# Side-chain substitutions in a minibinder against an Mrr domain protein

The target was a restriction endonuclease type IV Mrr domain-containing protein from Eubacteriales.

Target sequence: MSNSEHPHWGKEFQKAVFKWLESKPEYKGKFEMEVGLPIGKPEKDHFFDIVNKEERIVIECKRYTWTETGNVPSAKIRALNEAAFFLTFVDNTYTKYIVILKNYHDKKRESLAEYYVRTYRHLLGDIIVAEFDLDKNQLNIIKA

Starting binder sequence: LIELLRRNKDTMTRNEVIDTYKAFMKELDAAGASGKYSDEELDAYQNEFFAVVRDVLQRARARDAAAAGQGGLGEESQEAKKRNRENLQ

Here is the predicted structure of the unmutated complex.
Amino acid sequence: MSNSEHPHWGKEFQKAVFKWLESKPEYKGKFEMEVGLPIGKPEKDHFFDIVNKEERIVIECKRYTWTETGNVPSAKIRALNEAAFFLTFVDNTYTKYIVILKNYHDKKRESLAEYYVRTYRHLLGDIIVAEFDLDKNQLNIIKA
Amino acid sequence: LIELLRRNKDTMTRNEVIDTYKAFMKELDAAGASGKYSDEELDAYQNEFFAVVRDVLQRARARDAAAAGQGGLGEESQEAKKRNRENLQ
Repeated sequence: MSNSEHPHWGKEFQKAVFKWLESKPEYKGKFEMEVGLPIGKPEKDHFFDIVNKEERIVIECKRYTWTETGNVPSAKIRALNEAAFFLTFVDNTYTKYIVILKNYHDKKRESLAEYYVRTYRHLLGDIIVAEFDLDKNQLNIIKA
Repeated sequence: LIELLRRNKDTMTRNEVIDTYKAFMKELDAAGASGKYSDEELDAYQNEFFAVVRDVLQRARARDAAAAGQGGLGEESQEAKKRNRENLQ
């Protein structure tokens, strides 16, 4: 029980998002995975999931879902807020993304990403929140 | 830790803010593992902390920009961000 299943699936999700980014002619060959960017003063590197230094785009990918019982995954929400916190330290010239697995809740009639934005929009600033549909291989913007 | 941020909002450096956040996350993880708090209580505490820490960080950034004599020109950067948003849709 000590080993997490999440690293395998999270990395697979990150790779799917990366592959989708590489399919765009404007960005082919320019993105890198697991890249350090300076934060703080004096500067220290913090590693982000997907970065394009030339176009100044930084992306954090989170393969999170509603709980098995359809409840809010509070620990995962805390991890989303942590990603948002570190993104805030990245140079303001960067376009900043959090990309969440598309995971729709039939009874609530919203996805986890929609819930996150609805609840935490006031803390996100200029961070863009998107969801990625693994089945359709498609990115959808939830918060611009 | 929230009170520390509030008392020092005008003097904390970026790295002090980062260190404070890391200390908070350790505290939050321990509180979660203890089983003594509901998810709602932990979420409310985190939400309050995050709001305060972002304010303190913005204040630190403003001081650093003022000290460097930079007025925050960002029109070219805003245009580049707009292009990125349009391309990544």

All structures and effects described here were computed, and none was confirmed by experiment.

## 1. L28I and D39T

Together, L28I in helix 2 and D39T in helix 3 were predicted to be neutral, and the starting design remained the incumbent. Isoleucine lay against target R78 as leucine had. Threonine only grazed target S74, to which the aspartate had hydrogen-bonded, suggesting that this bond was dispensable.

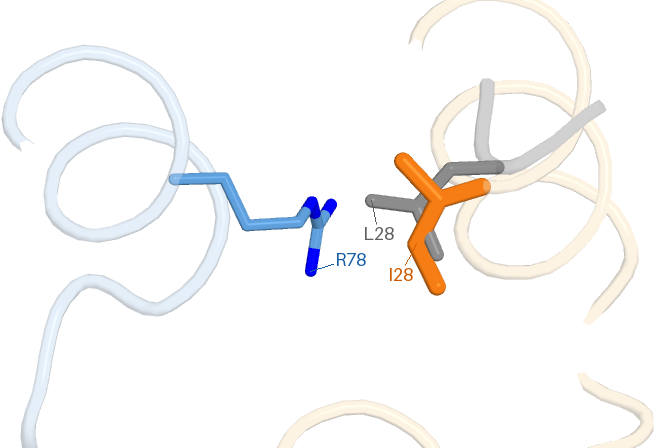
L28I beside target R78, with the old side chain in gray, the new one in orange and target residues in blue. The close-ups each come from a single predicted structure, whose polar contacts are dashed; the text counts only contacts that most of the models share.

## 2. R61V

R61V, in helix 3, left predicted binding unchanged. The arginine had hydrogen-bonded to target N92 and the backbone of T88, F89 and V90, but also lay near the like charge of K96. Valine made no persistent contact. Relief of repulsion may have offset the lost bonds.

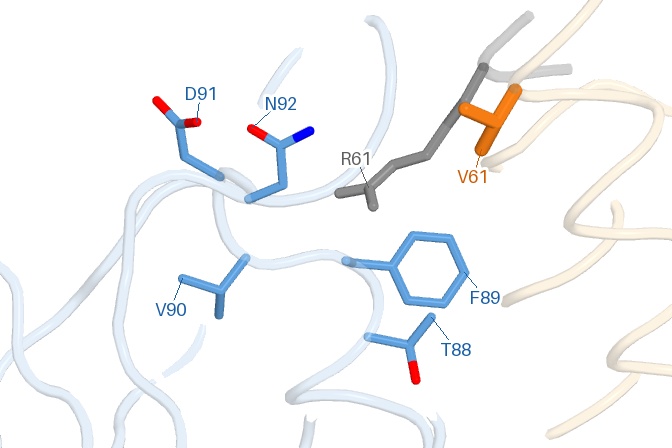
R61V beside the target segment from T88 to N92.

## 3. N84K and Q89L

A variant pairing N84K in helix 4 with Q89L at the C terminus scored level with the incumbent. Asparagine had hydrogen-bonded to target Y27, T95 and the E55 backbone; lysine instead reached I128 and the D126 backbone. Leucine replaced a glancing contact at target K24 with packing against L21, Y27 and Y97. A loss at one position could have masked a gain at the other.

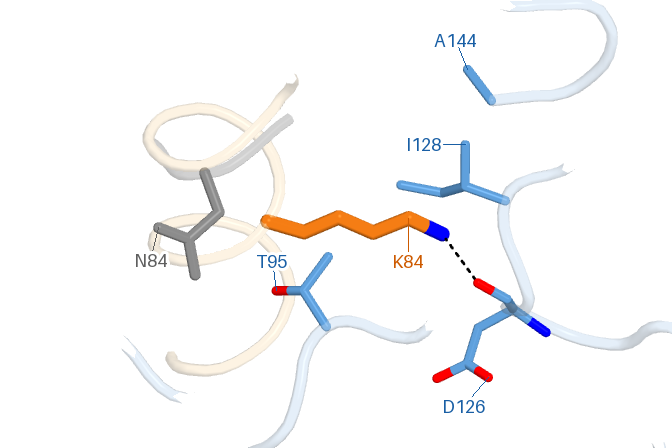
N84K near target T95, D126 and I128, with the old binder superposed on the new pose.

## 4. R61A

The helix 3 substitution R61A was predicted to be neutral. Like valine, alanine gave up the hydrogen bonds around target T88 to N92 and formed nothing lasting in their place. The arginine thus appeared to contribute little on balance, despite its extensive contacts.

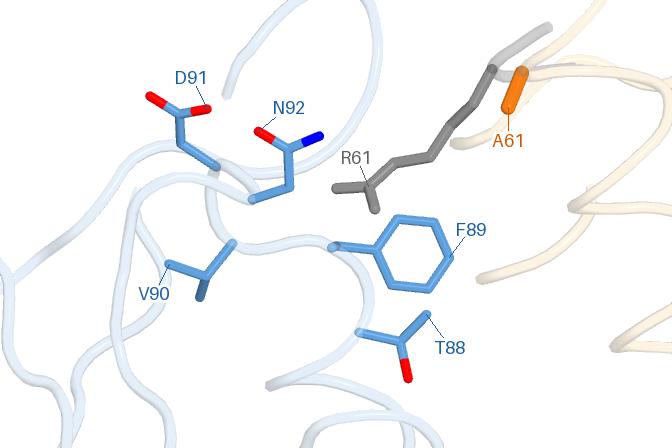
R61A beside target T88, F89, V90 and N92.

## 5. R85H

With R85H in helix 4, predicted binding was unchanged. Arginine had rested on target I128, whereas histidine met the C-terminal A144. The contacts may have been of similar, perhaps small, value.

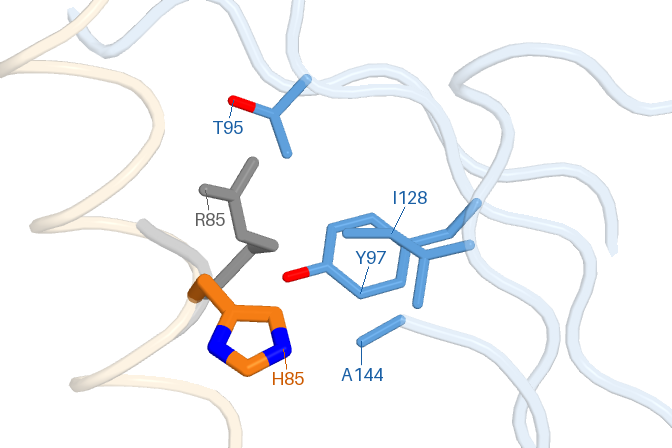
R85H near target T95, Y97, I128 and A144.

## 6. Y21M and Q46E

Y21M in helix 2 and Q46E in helix 3 had no net predicted effect. Tyrosine had covered target E82, F85 and F86; methionine kept F85 and reached F89, while binder K22 and M25 took up the vacated contacts. Glutamate hydrogen-bonded to target N81, which glutamine had only brushed. The two contributions could not be separated.

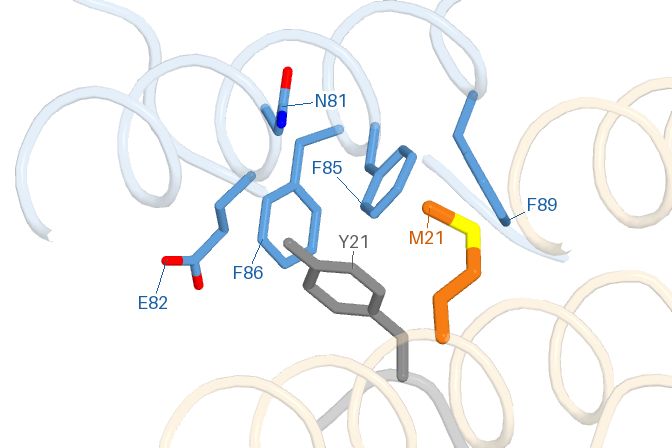
Y21M among target E82, F85, F86 and F89.

## 7. R54M

The predicted effect of R54M, in helix 3, was large and positive, and this variant became the incumbent. Arginine had hydrogen-bonded to target T88 and the L123 backbone. Methionine packed against F85 and T88 instead. Elsewhere on the helix, binder D43 and N47 gained hydrogen bonds to target S74 and Y120 respectively, and binder F50 settled against Y120.

A flexible, nonpolar side chain probably suited this largely hydrophobic surface better than a charged group, which is costly to withdraw from water, and it may have let the whole helix seat more closely.

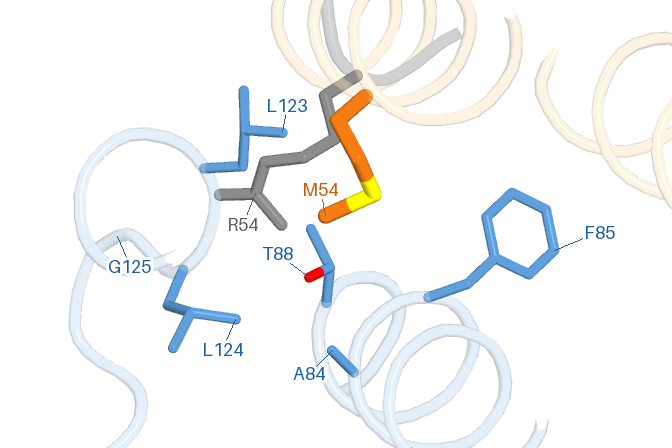
R54M among target A84, F85, T88 and L123.

## 8. R14I

Predicted binding was far weaker with R14I in helix 2. Arginine had lain along target G40 and F89, but isoleucine reached only F89. Binder N15 also lost its contact with target G40 and its bond to the P42 backbone, and binder I18 parted from target I39. The shorter, branched side chain apparently loosened the hold on this loop, which new hydrogen bonds from helix 3 did not make up for.

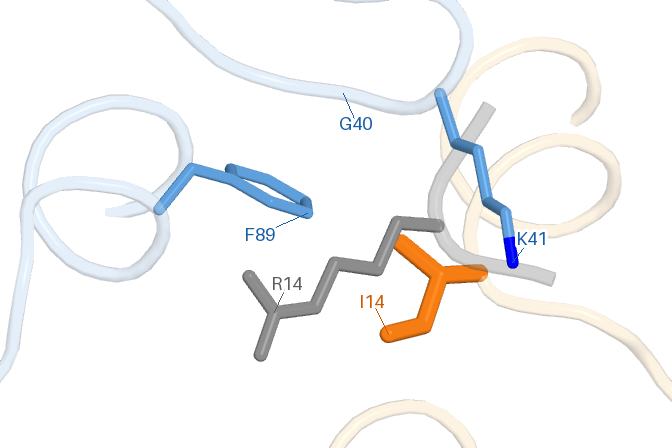
R14I beside target G40, K41 and F89.

## 9. N84R

The helix 4 variant N84R scored below the incumbent. Arginine abandoned the asparagine's hydrogen bonds to target Y27, T95 and E55 for contact with I128 and a salt bridge to D126. Binder K81 lost its own bridge to D126, and binder L73 left target T93. The new ion pair therefore seemed merely to replace an existing one while disturbing its surroundings.

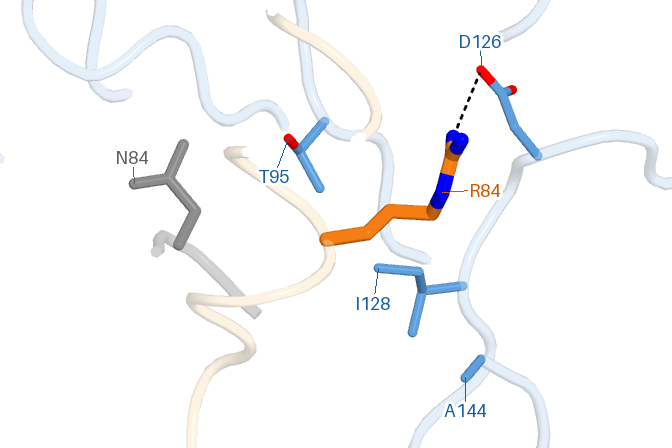
N84R near target T95, D126 and I128, with the old binder superposed on the new pose.

## 10. Q89W

Q89W, at the binder's C terminus, was predicted to be strongly deleterious. Glutamine had scarcely met the target, whereas tryptophan packed against target W20, L21, Y97, L139 and I141 and hydrogen-bonded to Y97. Meanwhile, binder N84 and N87 lost their hydrogen bonds to target Y27. Accommodating the bulky ring may have displaced the end of helix 4, although the contacts alone did not explain so large a penalty.

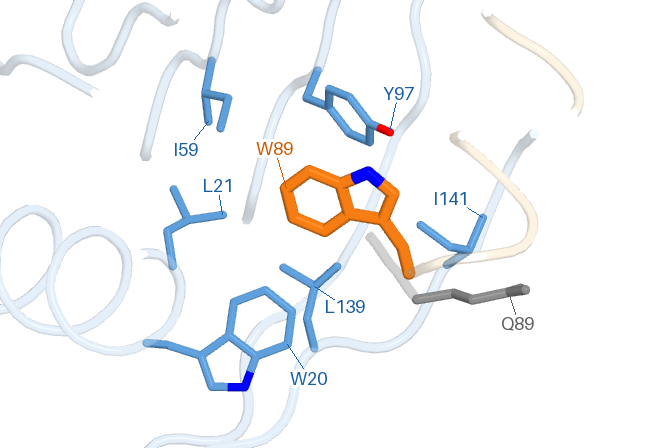
Q89W among target W20, L21, Y97, L139 and I141.

## 11. K81I

K81I, in helix 4, scored about the same as the incumbent. The lysine's salt bridge to target D126 and hydrogen bond to the N92 backbone gave way to packing against T93, which binder S77 also contacted. Nonpolar contact seemed an adequate replacement for the polar interactions here.

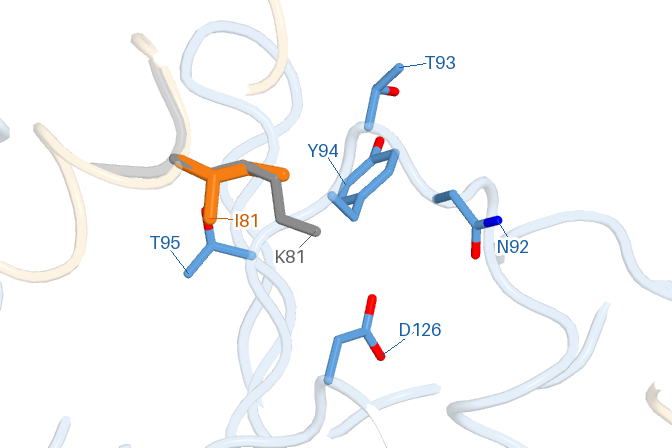
K81I near target N92, T93 and D126.

## 12. L57A

L57A, in helix 3, improved predicted binding and joined R54M in the incumbent. Alanine retained the leucine's contacts with target F85 and F89 but not T88. Binder V17 now reached target F89, binder R14 bonded to that residue's backbone, and binder M54 met target A84. Although a few helix 2 contacts were lost, removing bulk plausibly let the neighbors close around the aromatic patch.

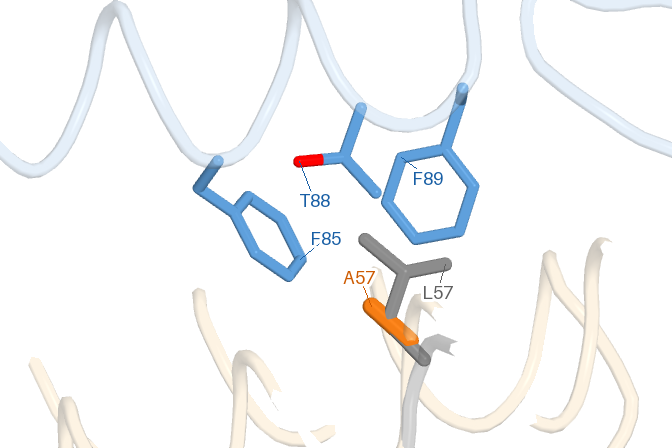
L57A facing target F85, T88 and F89.

## 13. D43R

The charge reversal D43R, in helix 3, was predicted to be neutral. Arginine hydrogen-bonded to target S74 as aspartate had, and binder D29 gained a salt bridge to target R78. A serine hydroxyl can both donate and accept hydrogen bonds, which may explain the tolerance of either charge.

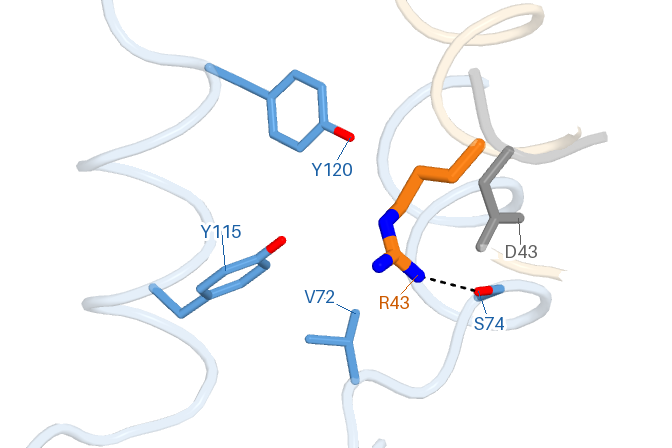
D43R near target V72, S74, Y115 and Y120.

## 14. N84Q

N84Q, in helix 4, had a negative predicted effect. Though only a methylene longer, glutamine kept none of the asparagine's bonds to target Y27, T95 and E55 and found no stable partner. Binder L73 lost contact with target N92 and T93, and binder R83 lost its salt bridge to target E55. The amide's usefulness apparently depended on its reach.

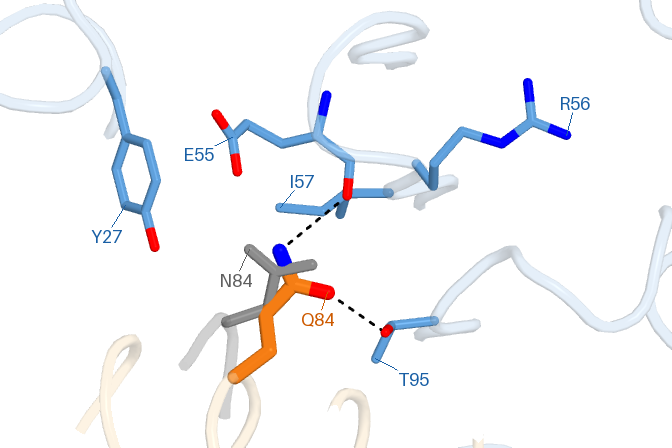
N84Q beside target Y27, E55, I57 and T95.

## 15. Q46Y and R61A

A variant carrying Q46Y and R61A, both in helix 3, scored above the incumbent and replaced it. Tyrosine preserved the glutamine's packing against target R78 and added a hydrogen bond to N81. Alanine gave up a bond to the target T88 backbone but removed the positive charge near K96. Binder R14 and N15 also gained contact with target K41.

Because R61A alone had been neutral, tyrosine was a plausible source of the gain. That comparison predated R54M and L57A, however, so neither substitution could be credited separately.

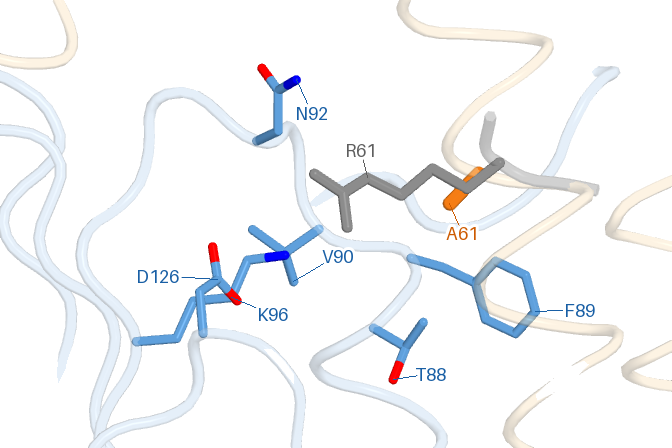
R61A near target T88, F89, N92 and K96.

## 16. K22L

Predicted binding was unchanged by K22L in helix 2. Lysine and leucine both merely skimmed target F86, so the position was probably too peripheral for added hydrophobicity to matter.

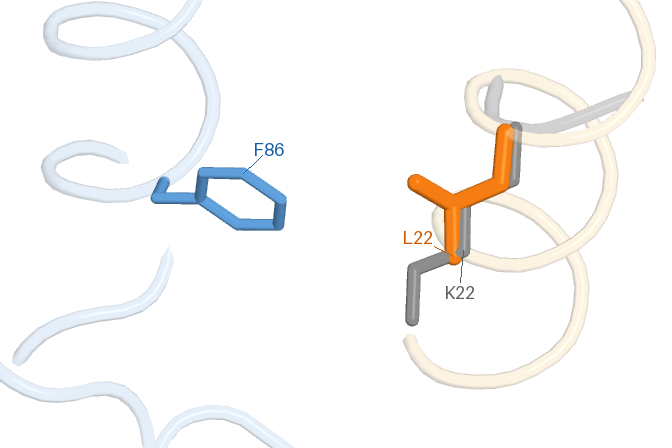
K22L beside target F86.

## 17. N84E

N84E, in helix 4, scored level with the incumbent. Glutamate lost the asparagine's hydrogen bonds but stayed against target I57 and packed on E55, despite their shared charge. Binder N87 lost its contact with target E26 and its bond to Y27. Remaining in the site may have distinguished glutamate from glutamine and arginine, but the contacts did not readily explain why these losses were tolerated.

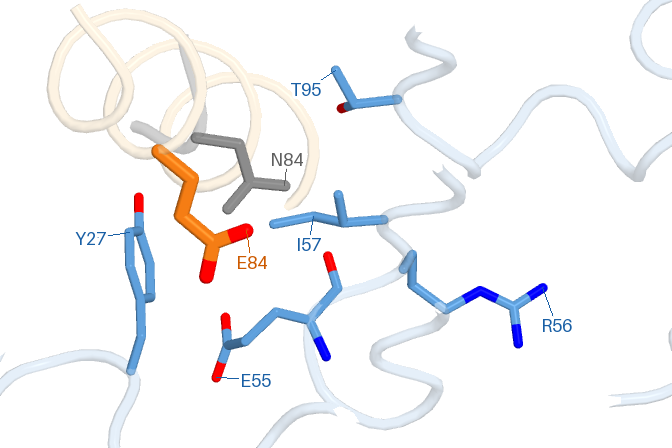
N84E beside target Y27, E55, I57 and T95.

## 18. I18M

The helix 2 substitution I18M was predicted to be neutral, and the incumbent stood. Methionine kept the isoleucine's contacts with target I39, F85 and F89 and added F86, while binder L28 parted from target R78. Either nonpolar side chain seemed to fill the site adequately.

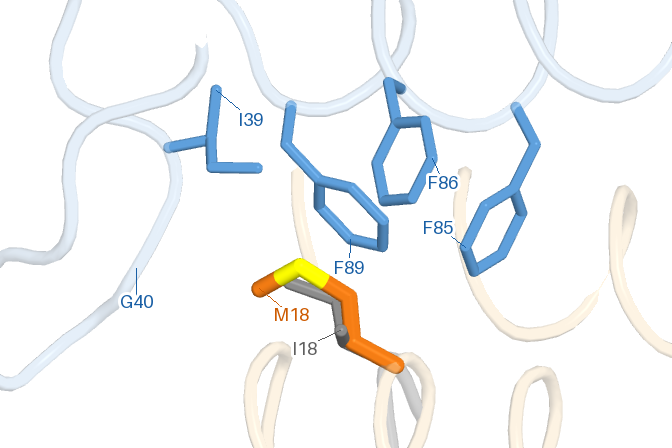
I18M among target I39, F85, F86 and F89.

## The resulting design and the target's preferences

The best design carried Q46Y, R54M, L57A and R61A, and its predicted binding was far stronger than that of the starting design.

Final binder sequence: LIELLRRNKDTMTRNEVIDTYKAFMKELDAAGASGKYSDEELDAYYNEFFAVVMDVAQRAAARDAAAAGQGGLGEESQEAKKRNRENLQ

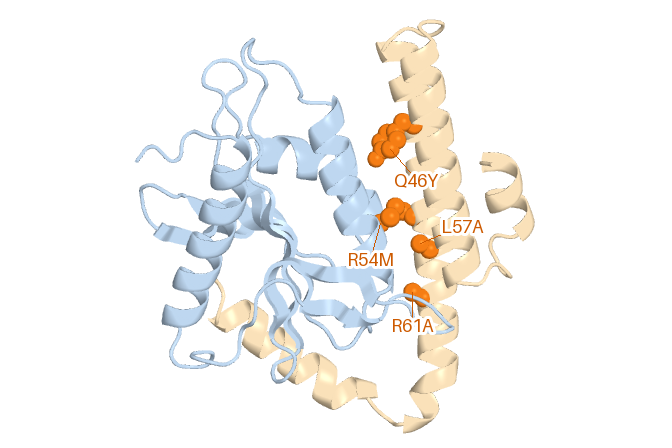
The final complex, with the target in pale blue, the binder in pale orange and the side chains that differ from the start as orange spheres.

The predictions favored a closely fitted nonpolar face over target F85, F89 and L123, supplied by binder positions 17, 18, 21, 50, 53, 54 and 57. Methionine was much preferred to arginine at 54, and alanine was preferred to leucine at 57, while 18 accepted isoleucine or methionine. Around this core, the favored design held the target's I39 to P42 loop with R14 and N15, and met target R78 and N81 with Y46, whose benefit was seen only alongside A61. At the second patch, around target Y27, I57 and Y97, it used a short hydrogen-bonding residue at 84 and a leucine at 88.

Binder positions 22, 43, 61, 81 and 85 tolerated the replacements tried, even when charges or hydrogen bonds were removed. The substitutions to avoid, by these predictions, were isoleucine at 14, glutamine or arginine at 84, and tryptophan at 89. Overall, a side chain's own contacts were a poor guide unless weighed with their effect on the fit of its neighbors.